The surface that the nanobody covered on this target, a DUF3240 family protein from Thiomicrorhabdus, ran from one face of a helix through a loop to the adjoining strands. It mixed hydrophobic side chains with polar and charged ones.

Target sequence: MTNSMTNLTDSSVTHVMEEHNVMLHLILPANQVNDVVDCLLAEKPALFFTVIQTQGYGQPQERLTVREQVAGYQNKMMVQIECSEALARQLLVNIKQELPTATINYRILPLIEHGQL

Starting nanobody: QVQLQESGGGLVQAGGSLRLSCAASGITISNQILAWYRQTPGKQRERIAIILNGGFTYYVDSVKGRFTISRDDAKNTMYLQMNSLIPEDTAVYYCNLIEQSSGRAEEFWGRGTQVTVSS

Co-folded model of the target and the binder:
């Protein structure tokens, strides 16, 4: 009896205690944001994510469009998703499957801590 | 409690216009993700327009150039301006809010409003 309860408690805690421990960054052109957002909104329960506009510097001139060569930077969007590492990796798989021709740079960043004050 | 209430639906002839409204209570819409969905019988609900923080908007191809999503934070209301309507736009339209708070997300839905476009 005692051993059975201890084993069940340990297993249940492991499955239930998965937490948000990473921030997934996706960096992509504005015209691909809607398709990525569609992938994110397909997840249940709803994901926390934010979208911010960035100006990307440092690309070689030959990788820039004419408009970007005049501006001196690329307009890129960054999508930030706070989630578990397992979910972040699954999202990358799902996005690649749904958008196989897209060029999306990503980073998975560990979160030391998250919370609400 | 959070409530979203759509209004402005109805019957309109092809080529016409409608403006849908979604009034929110129990939550402020500022800094939240807002979207319009529509559903025809026998099909899955489709997101047709979304507005993100900072005013970034995205549309599905079938409504791009004809529909405009907007919000008025002072009235706590979002809108969908629908122009050049075609019979294929006939559907129940739902407003959707995703609350973005403290690294969490919570999703809220309106009850829907019928739009019928006659030929």
């Amino acid at each position: 009896m005692t051993n059975s309860m201890t084993n069940l408690t340990d297993s249940s805690v492991t499955h239930v205690m998965e937490e948000h421990n990473v921030m997934l960054h996706l960096i992509l052109p504005a015209n691909q944001v809607n398709d990525v957002v569609d992938c994110l909104l397909a997840e249940k329960p709803a994901l926390f994510f934010t979208v911010i506009q960035t100006q990307g510097y440092g690309q070689p001139q030959e990788r820039l469009t004419v408009r970007e060569q005049v501006a001196g930077y690329q307009n890129k969007m960054m999508v930030q998703i706070e989630c578990s590492e397992a979910l972040a990796r699954q999202l990358l798989v799902n996005i690649k499957q749904e958008l196989p021709t897209a060029t999306i740079n990503y980073r998975i960043l560990p979160l030391i801590e998250h919370g609400q004050l | 409690q959070v409530q979203l209430q759509e209004s402005g639906g109805g019957l309109v002839q092809a080529g016409g216009s409608l403006r849908l409204s979604c009034a929110a209570s129990g939550i402020t819409i500022s800094n939240q993700i807002l979207a319009w969905y529509r559903q025809t019988p026998g099909k899955q609900r489709e997101r047709i327009a979304i507005i993100l923080n900072g005013g970034f908007t995205y549309y599905v191809d079938s409504v791009k150039g004809r529909f405009t999503i907007s919000r008025d934070d002072a009235k706590n209301t979002m809108y969908l301006q629908m122009n050049s309507l075609i019979p294929e736009d006939t559907a129940v339209y739902y407003c959707n809010l995703i609350e973005q708070s403290s690294g969490r997300a919570e999703e809220f839905w309106g009850r829907g409003t019928q739009v019928t476009v006659s030929s």

All structures and binding changes here were computed from modelled interfaces, and none was measured. Residues are numbered sequentially along each chain, not by an antibody scheme. Every mutation was made in the binder, on the best design so far, called the parent. The starting design had no reliable docked position.

Round 1 made F56H in CDR2, and binding was predicted to be reduced. Histidine is more polar than phenylalanine, but neither design docked convincingly, so contacts could not explain the drop. The starting design remained the parent.

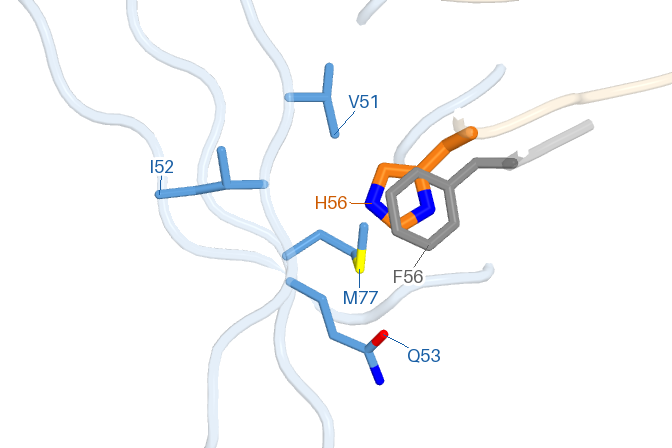
F56H near target Val51, Ile52, Gln53 and Met77, with the old side chain gray, the new one orange and target residues blue. Here and below, any dashes link polar atoms that lie close in one sampled model; the discussion ignores those that don't recur across predictions.

Round 2 paired S101G with G103Q in CDR3, which was computed to be unfavorable. The pair moved a flexible glycine along the loop, but the placement stayed uncertain and offered no explanation. Neither mutation was kept.

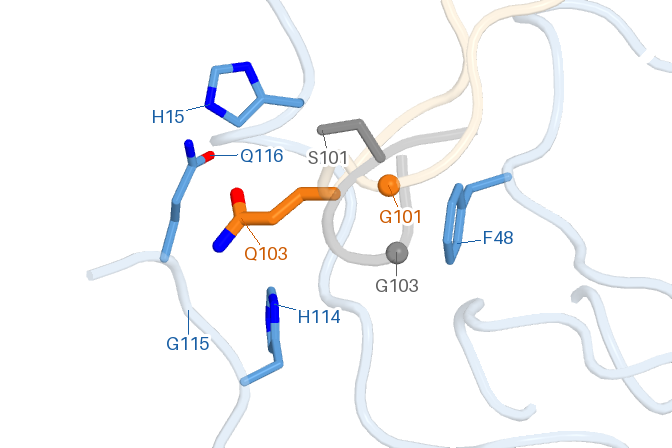
G103Q and S101G near target His15, Phe48, His114 and Gln116, with the old binder laid onto the new pose.

In round 3, given I33F in CDR1 and E99A in CDR3, the binder was expected to bind worse. One added an aromatic ring and the other removed a charge. There was still no dependable complex to interpret, and the pair was dropped.

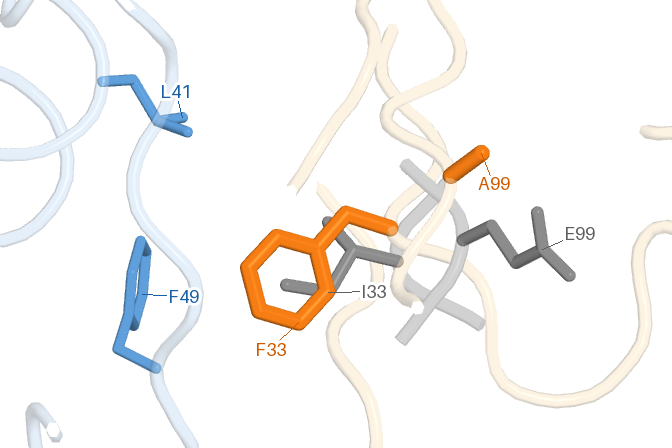
I33F and E99A with target Leu41 and Phe49.

In round 4, the variant with Y58L in CDR2 and S101D in CDR3 was predicted to perform far better than the parent. A well-defined complex appeared, with Leu58 resting against Val33 and Val37 of the target helix, while Asp101 made no lasting contact. A compact aliphatic side chain suits two valines, so Leu58 was the likelier cause, though it was never tested alone. Both mutations were carried forward.

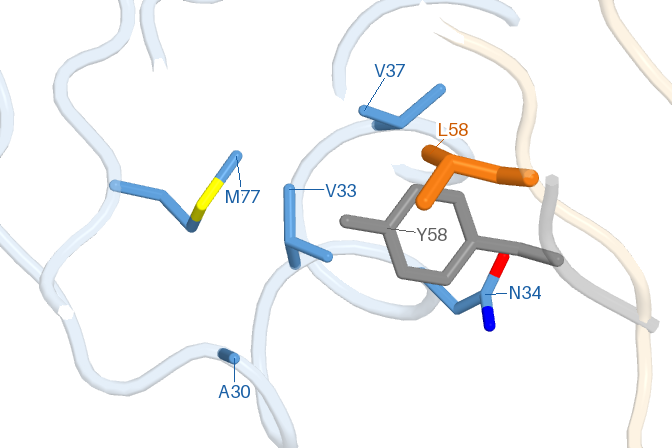
Y58L beside target Val33, Asn34, Val37 and Met77.

In round 5, predicted binding after F56I in CDR2 and A105R in CDR3 fell sharply. In the parent, Phe56 lay against target Val51, Gln53 and Met77, and Ala105 against target Ala46, Leu47 and Phe48. The variant no longer docked reliably. Losing the ring or crowding a hydrophobic loop with arginine could each have been responsible, and both were discarded.

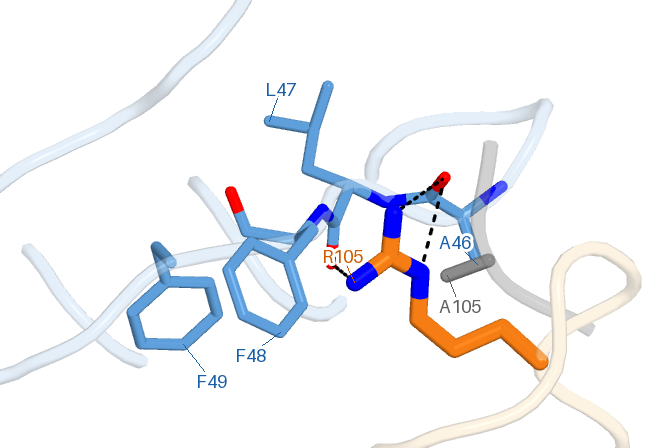
A105R beside target Ala46, Leu47, Phe48 and Phe49.

Round 6 made L52F in CDR2, which the model judged favorable. Leu52 had touched target Phe49 and Val51, and the phenylalanine also reached Val37 and Thr50, probably filling the space between helix and strand more completely. Elsewhere, binder Gln100 gained hydrogen bonds to the backbone of target Leu47 and Phe49, and the Asp101 backbone bonded to target Gln116. Binder Ile33 and Asn53 came away from target Phe48. This variant became the parent.

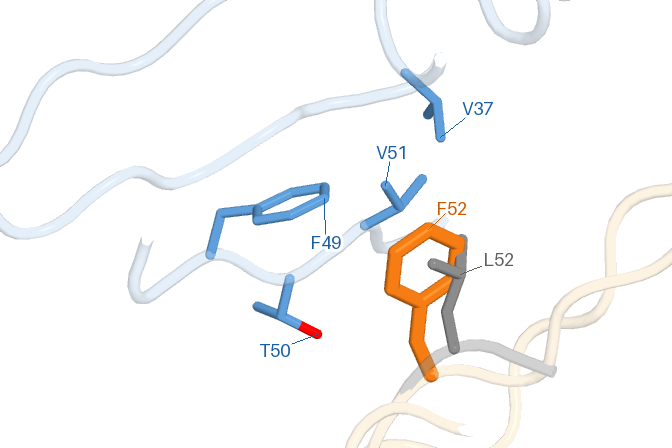
L52F among target Val37, Phe49, Thr50 and Val51.

In round 7, with G54N in CDR2 and E99A in CDR3, the binder was expected to bind better. Gly54 had only grazed target Thr50, whereas Asn54 packed against it and hydrogen-bonded to the backbone of target Val51, a good use of an amide at a strand edge. Binder position 99 only brushed target Phe48 before and after, but Ile33, Asn53 and Ile98 now settled against that ring. Ile33 left target Phe49, and Gln100 lost both bonds to the target backbone. The credit could not be divided, and both mutations were kept.

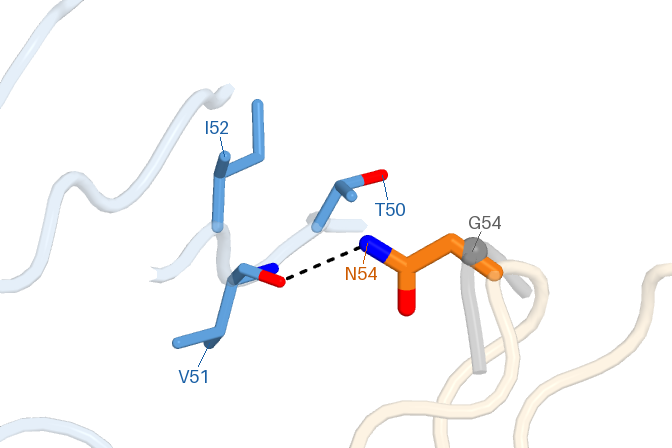
G54N beside target Thr50, Val51 and Ile52.

In round 8, the CDR3 variant R104E was predicted to perform about on par with the parent. Arg104 had no steady partner, and glutamate only skimmed target Met17. The charge probably mattered little at so peripheral a position, and Arg104 stayed.

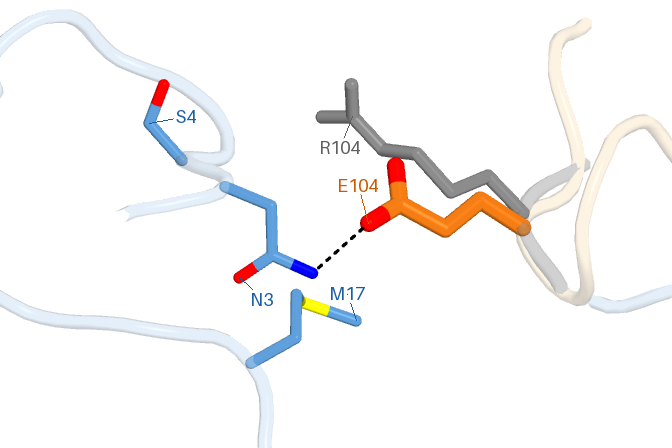
R104E near target Asn3, Ser4 and Met17.

In round 9, modelled binding after Y59V in CDR2 and I98D in CDR3 was greatly reduced. Binder position 59 kept its backbone hydrogen bond to target Asn34. Asp98, however, lost the isoleucine's contact with target Phe48 and only grazed Leu41 and Ala46. Binder Ile33 and Asn53 also left Phe48, and framework Arg47 left target Leu41. A carboxylate among hydrophobic residues was a plausible cause, although Y59V could have contributed. The parent stood.

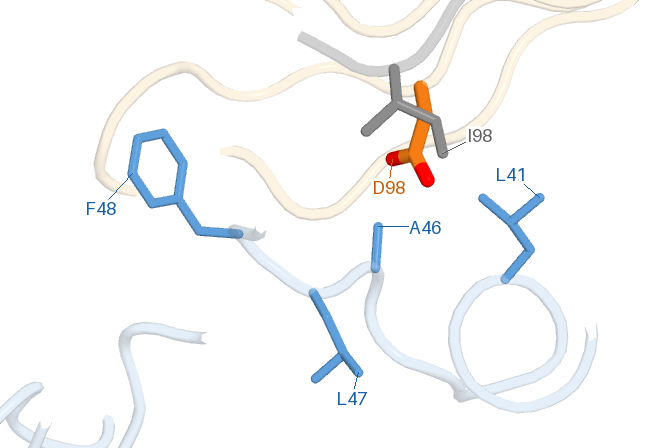
I98D among target Leu41, Ala46, Leu47 and Phe48.

Round 10 combined I33Y in CDR1 with L58Y in CDR2, which was computed to be strongly unfavorable. Ile33 had rested on target Phe48 and Leu58 on the two helix valines, but with both tyrosines the docking became uncertain. No design with Tyr58 had docked reliably, which suggested it was too bulky there, though I33Y may have shared the blame. Both were dropped.

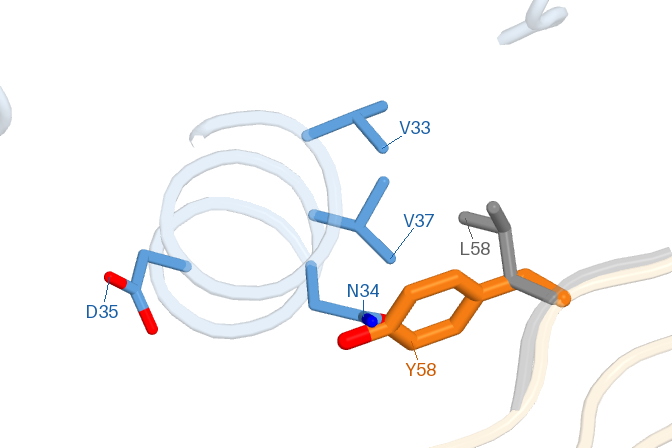
L58Y near target Val33, Asn34, Asp35 and Val37, with the variant laid onto the earlier design's pose.

In round 11, given N53K in CDR2 and G103K in CDR3, the binder was expected to bind worse. Asn53 had packed against target Phe48 and hydrogen-bonded to Thr50, and lysine did neither. Lys103 lost the glycine's backbone bond to target His20, making only glancing contact with it and Phe48. Binder Ile33 and Ile98 also left Phe48. A few contacts formed elsewhere, but apparently did not make up for these losses, and the parent was retained.

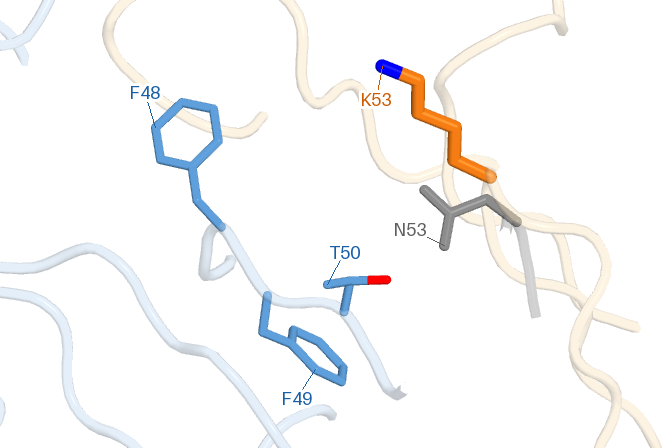
N53K beside target Phe48, Phe49 and Thr50.

In round 12, the variant with I33V in CDR1 and F52I in CDR2 was predicted to perform far worse than the parent. Val33 still reached target Phe48. Ile52 touched target Thr50 and Val51 but lost Val37 and Phe49. Together with round 6, this suggested that an aliphatic side chain could not span the site as the ring did, although I33V was not tested separately. Neither was kept.

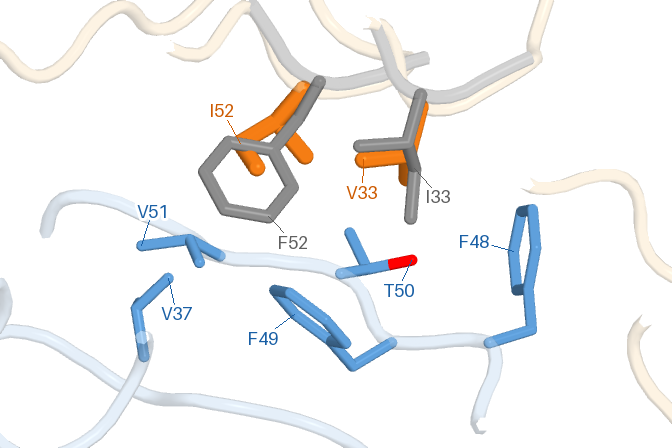
F52I and I33V with target Val37, Phe48, Phe49, Thr50 and Val51.

In round 13, predicted binding after Y59G in CDR2 and A99L in CDR3 dropped steeply. Gly59 preserved the backbone bond to target Asn34, and Leu99 made no steady contact. Binder Ile33, Asn53 and Ile98 all left target Phe48, even as Ile33 returned to target Phe49 and Gln100 regained its two bonds. Leucine may have displaced the loops, or glycine may have loosened CDR2. The pair was discarded.

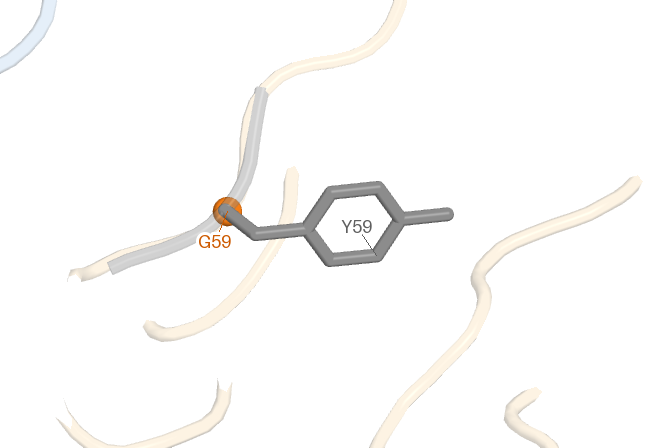
Y59G, with no target residue close enough to be drawn.

Round 14 made D101I in CDR3, which had essentially no computed effect. Neither side chain held a contact with the target, and the loss of the bond from binder Gly103 to target His20 carried no evident cost. Asp101 stayed, but its apparent dispensability further supported Leu58 as the source of the gain in round 4.

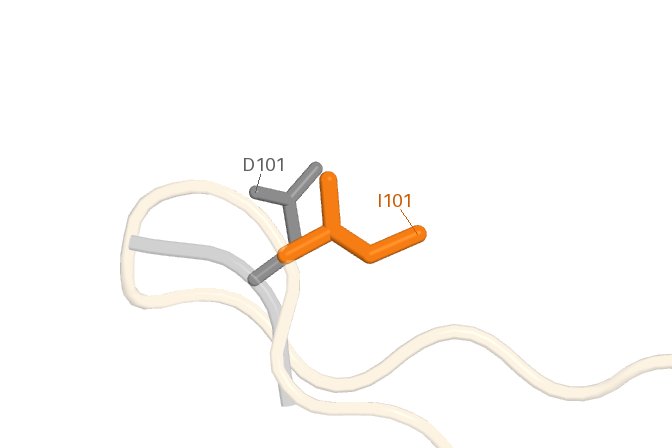
D101I, with no target residue near enough to be shown.

In round 15, with N53R in CDR2 and A99V in CDR3, the binder was expected to bind much worse. It docked differently, with Arg53 forming a salt bridge to target Asp38 in place of the asparagine's contacts with Phe48 and Thr50. Val99 had no steady partner. The new ion pair apparently could not compensate for the original fit, and both mutations were dropped.

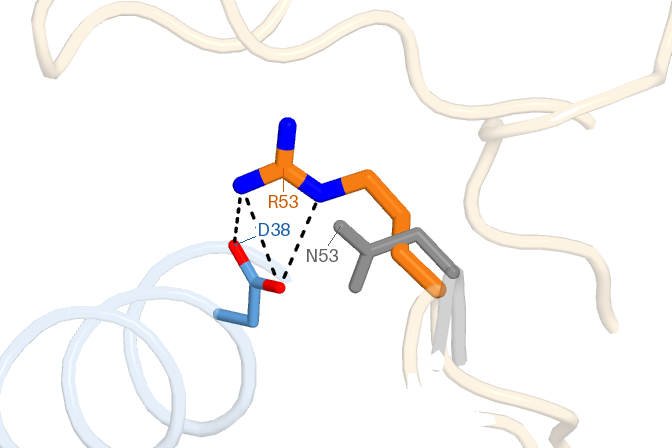
N53R with target Asp38, the old binder laid onto the new pose.

In round 16, the CDR3 variant G103L was predicted to perform much like the parent. Leucine kept the backbone bond to target His20 and added packing against His20 and His114. These contacts may have been too exposed to add much, and Gly103 was retained.

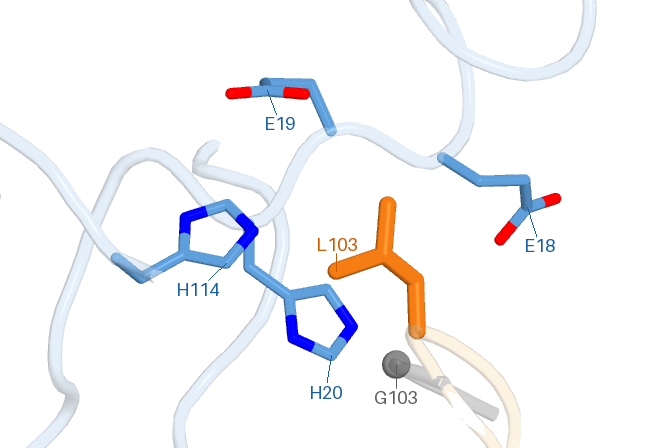
G103L near target Glu18, Glu19, His20 and His114.

In round 17, modelled binding after F52Y and F56W, both in CDR2, was far weaker. Phe52 had contacted target Val37, Phe49 and Val51, and Phe56 target Val51 and Met77, but the variant had no dependable placement. Burying a hydroxyl or fitting a larger ring may have overtaxed this patch. Neither was kept.

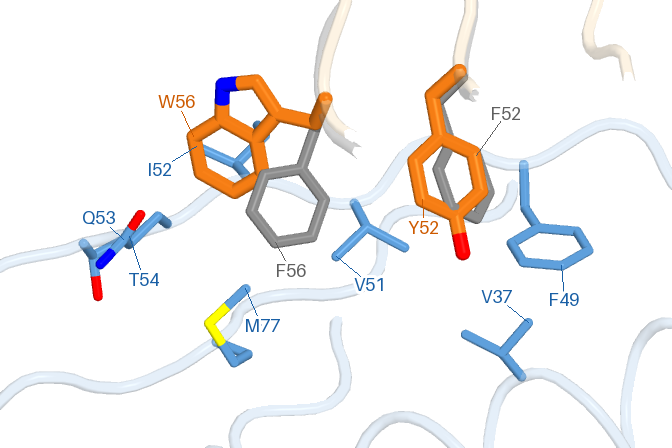
F52Y and F56W near target Val37, Phe49, Val51 and Met77, with the variant laid onto the earlier design's pose.

The best design overall came from round 7 and carried L52F, G54N, Y58L, E99A and S101D. It had a confidently modelled interface and was predicted to bind far better than the start.

Final nanobody: QVQLQESGGGLVQAGGSLRLSCAASGITISNQILAWYRQTPGKQRERIAIIFNNGFTLYVDSVKGRFTISRDDAKNTMYLQMNSLIPEDTAVYYCNLIAQDSGRAEEFWGRGTQVTVSS

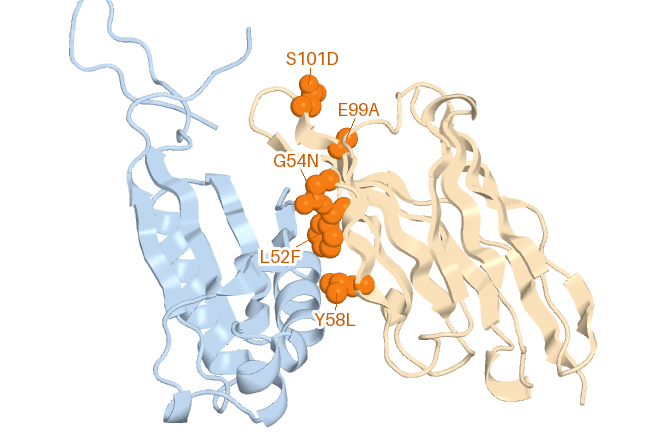
The whole final complex, with the target pale blue, the binder pale orange and the side chains that differ from the start as orange spheres.

On this target, the predictions favored a closely fitted hydrophobic core in CDR2: Leu58 on target Val33 and Val37, Phe52 across Val37, Phe49 and Val51, and Phe56 on Val51 and Met77. Short amides at binder positions 53 and 54 suited the strand edge at target Thr50 and Val51. Target Phe48 formed a second hub, surrounded by binder Ile33, Asn53, Ile98, Gln100 and the small Ala105, with alanine at 99 nearby.

The best design also used binder Arg47 against target Asn34, Asp38 and Leu41, Ile50 against Leu41, and Glu107 in a salt bridge with Lys44, though none of these was varied. Binder Tyr59 bonded to target Asn34 through its backbone, yet both variants that shrank it fared badly.

The predictions argued against tyrosine at binder position 58, anything tried other than phenylalanine at 52 and 56, aromatics at 33, charges at 53, 98 or 105, and valine or leucine at 99. Most of that evidence came from paired mutations, so it was less certain for any single position. Single substitutions at 101, 103 and 104 left predicted binding about the same, even when they added contacts.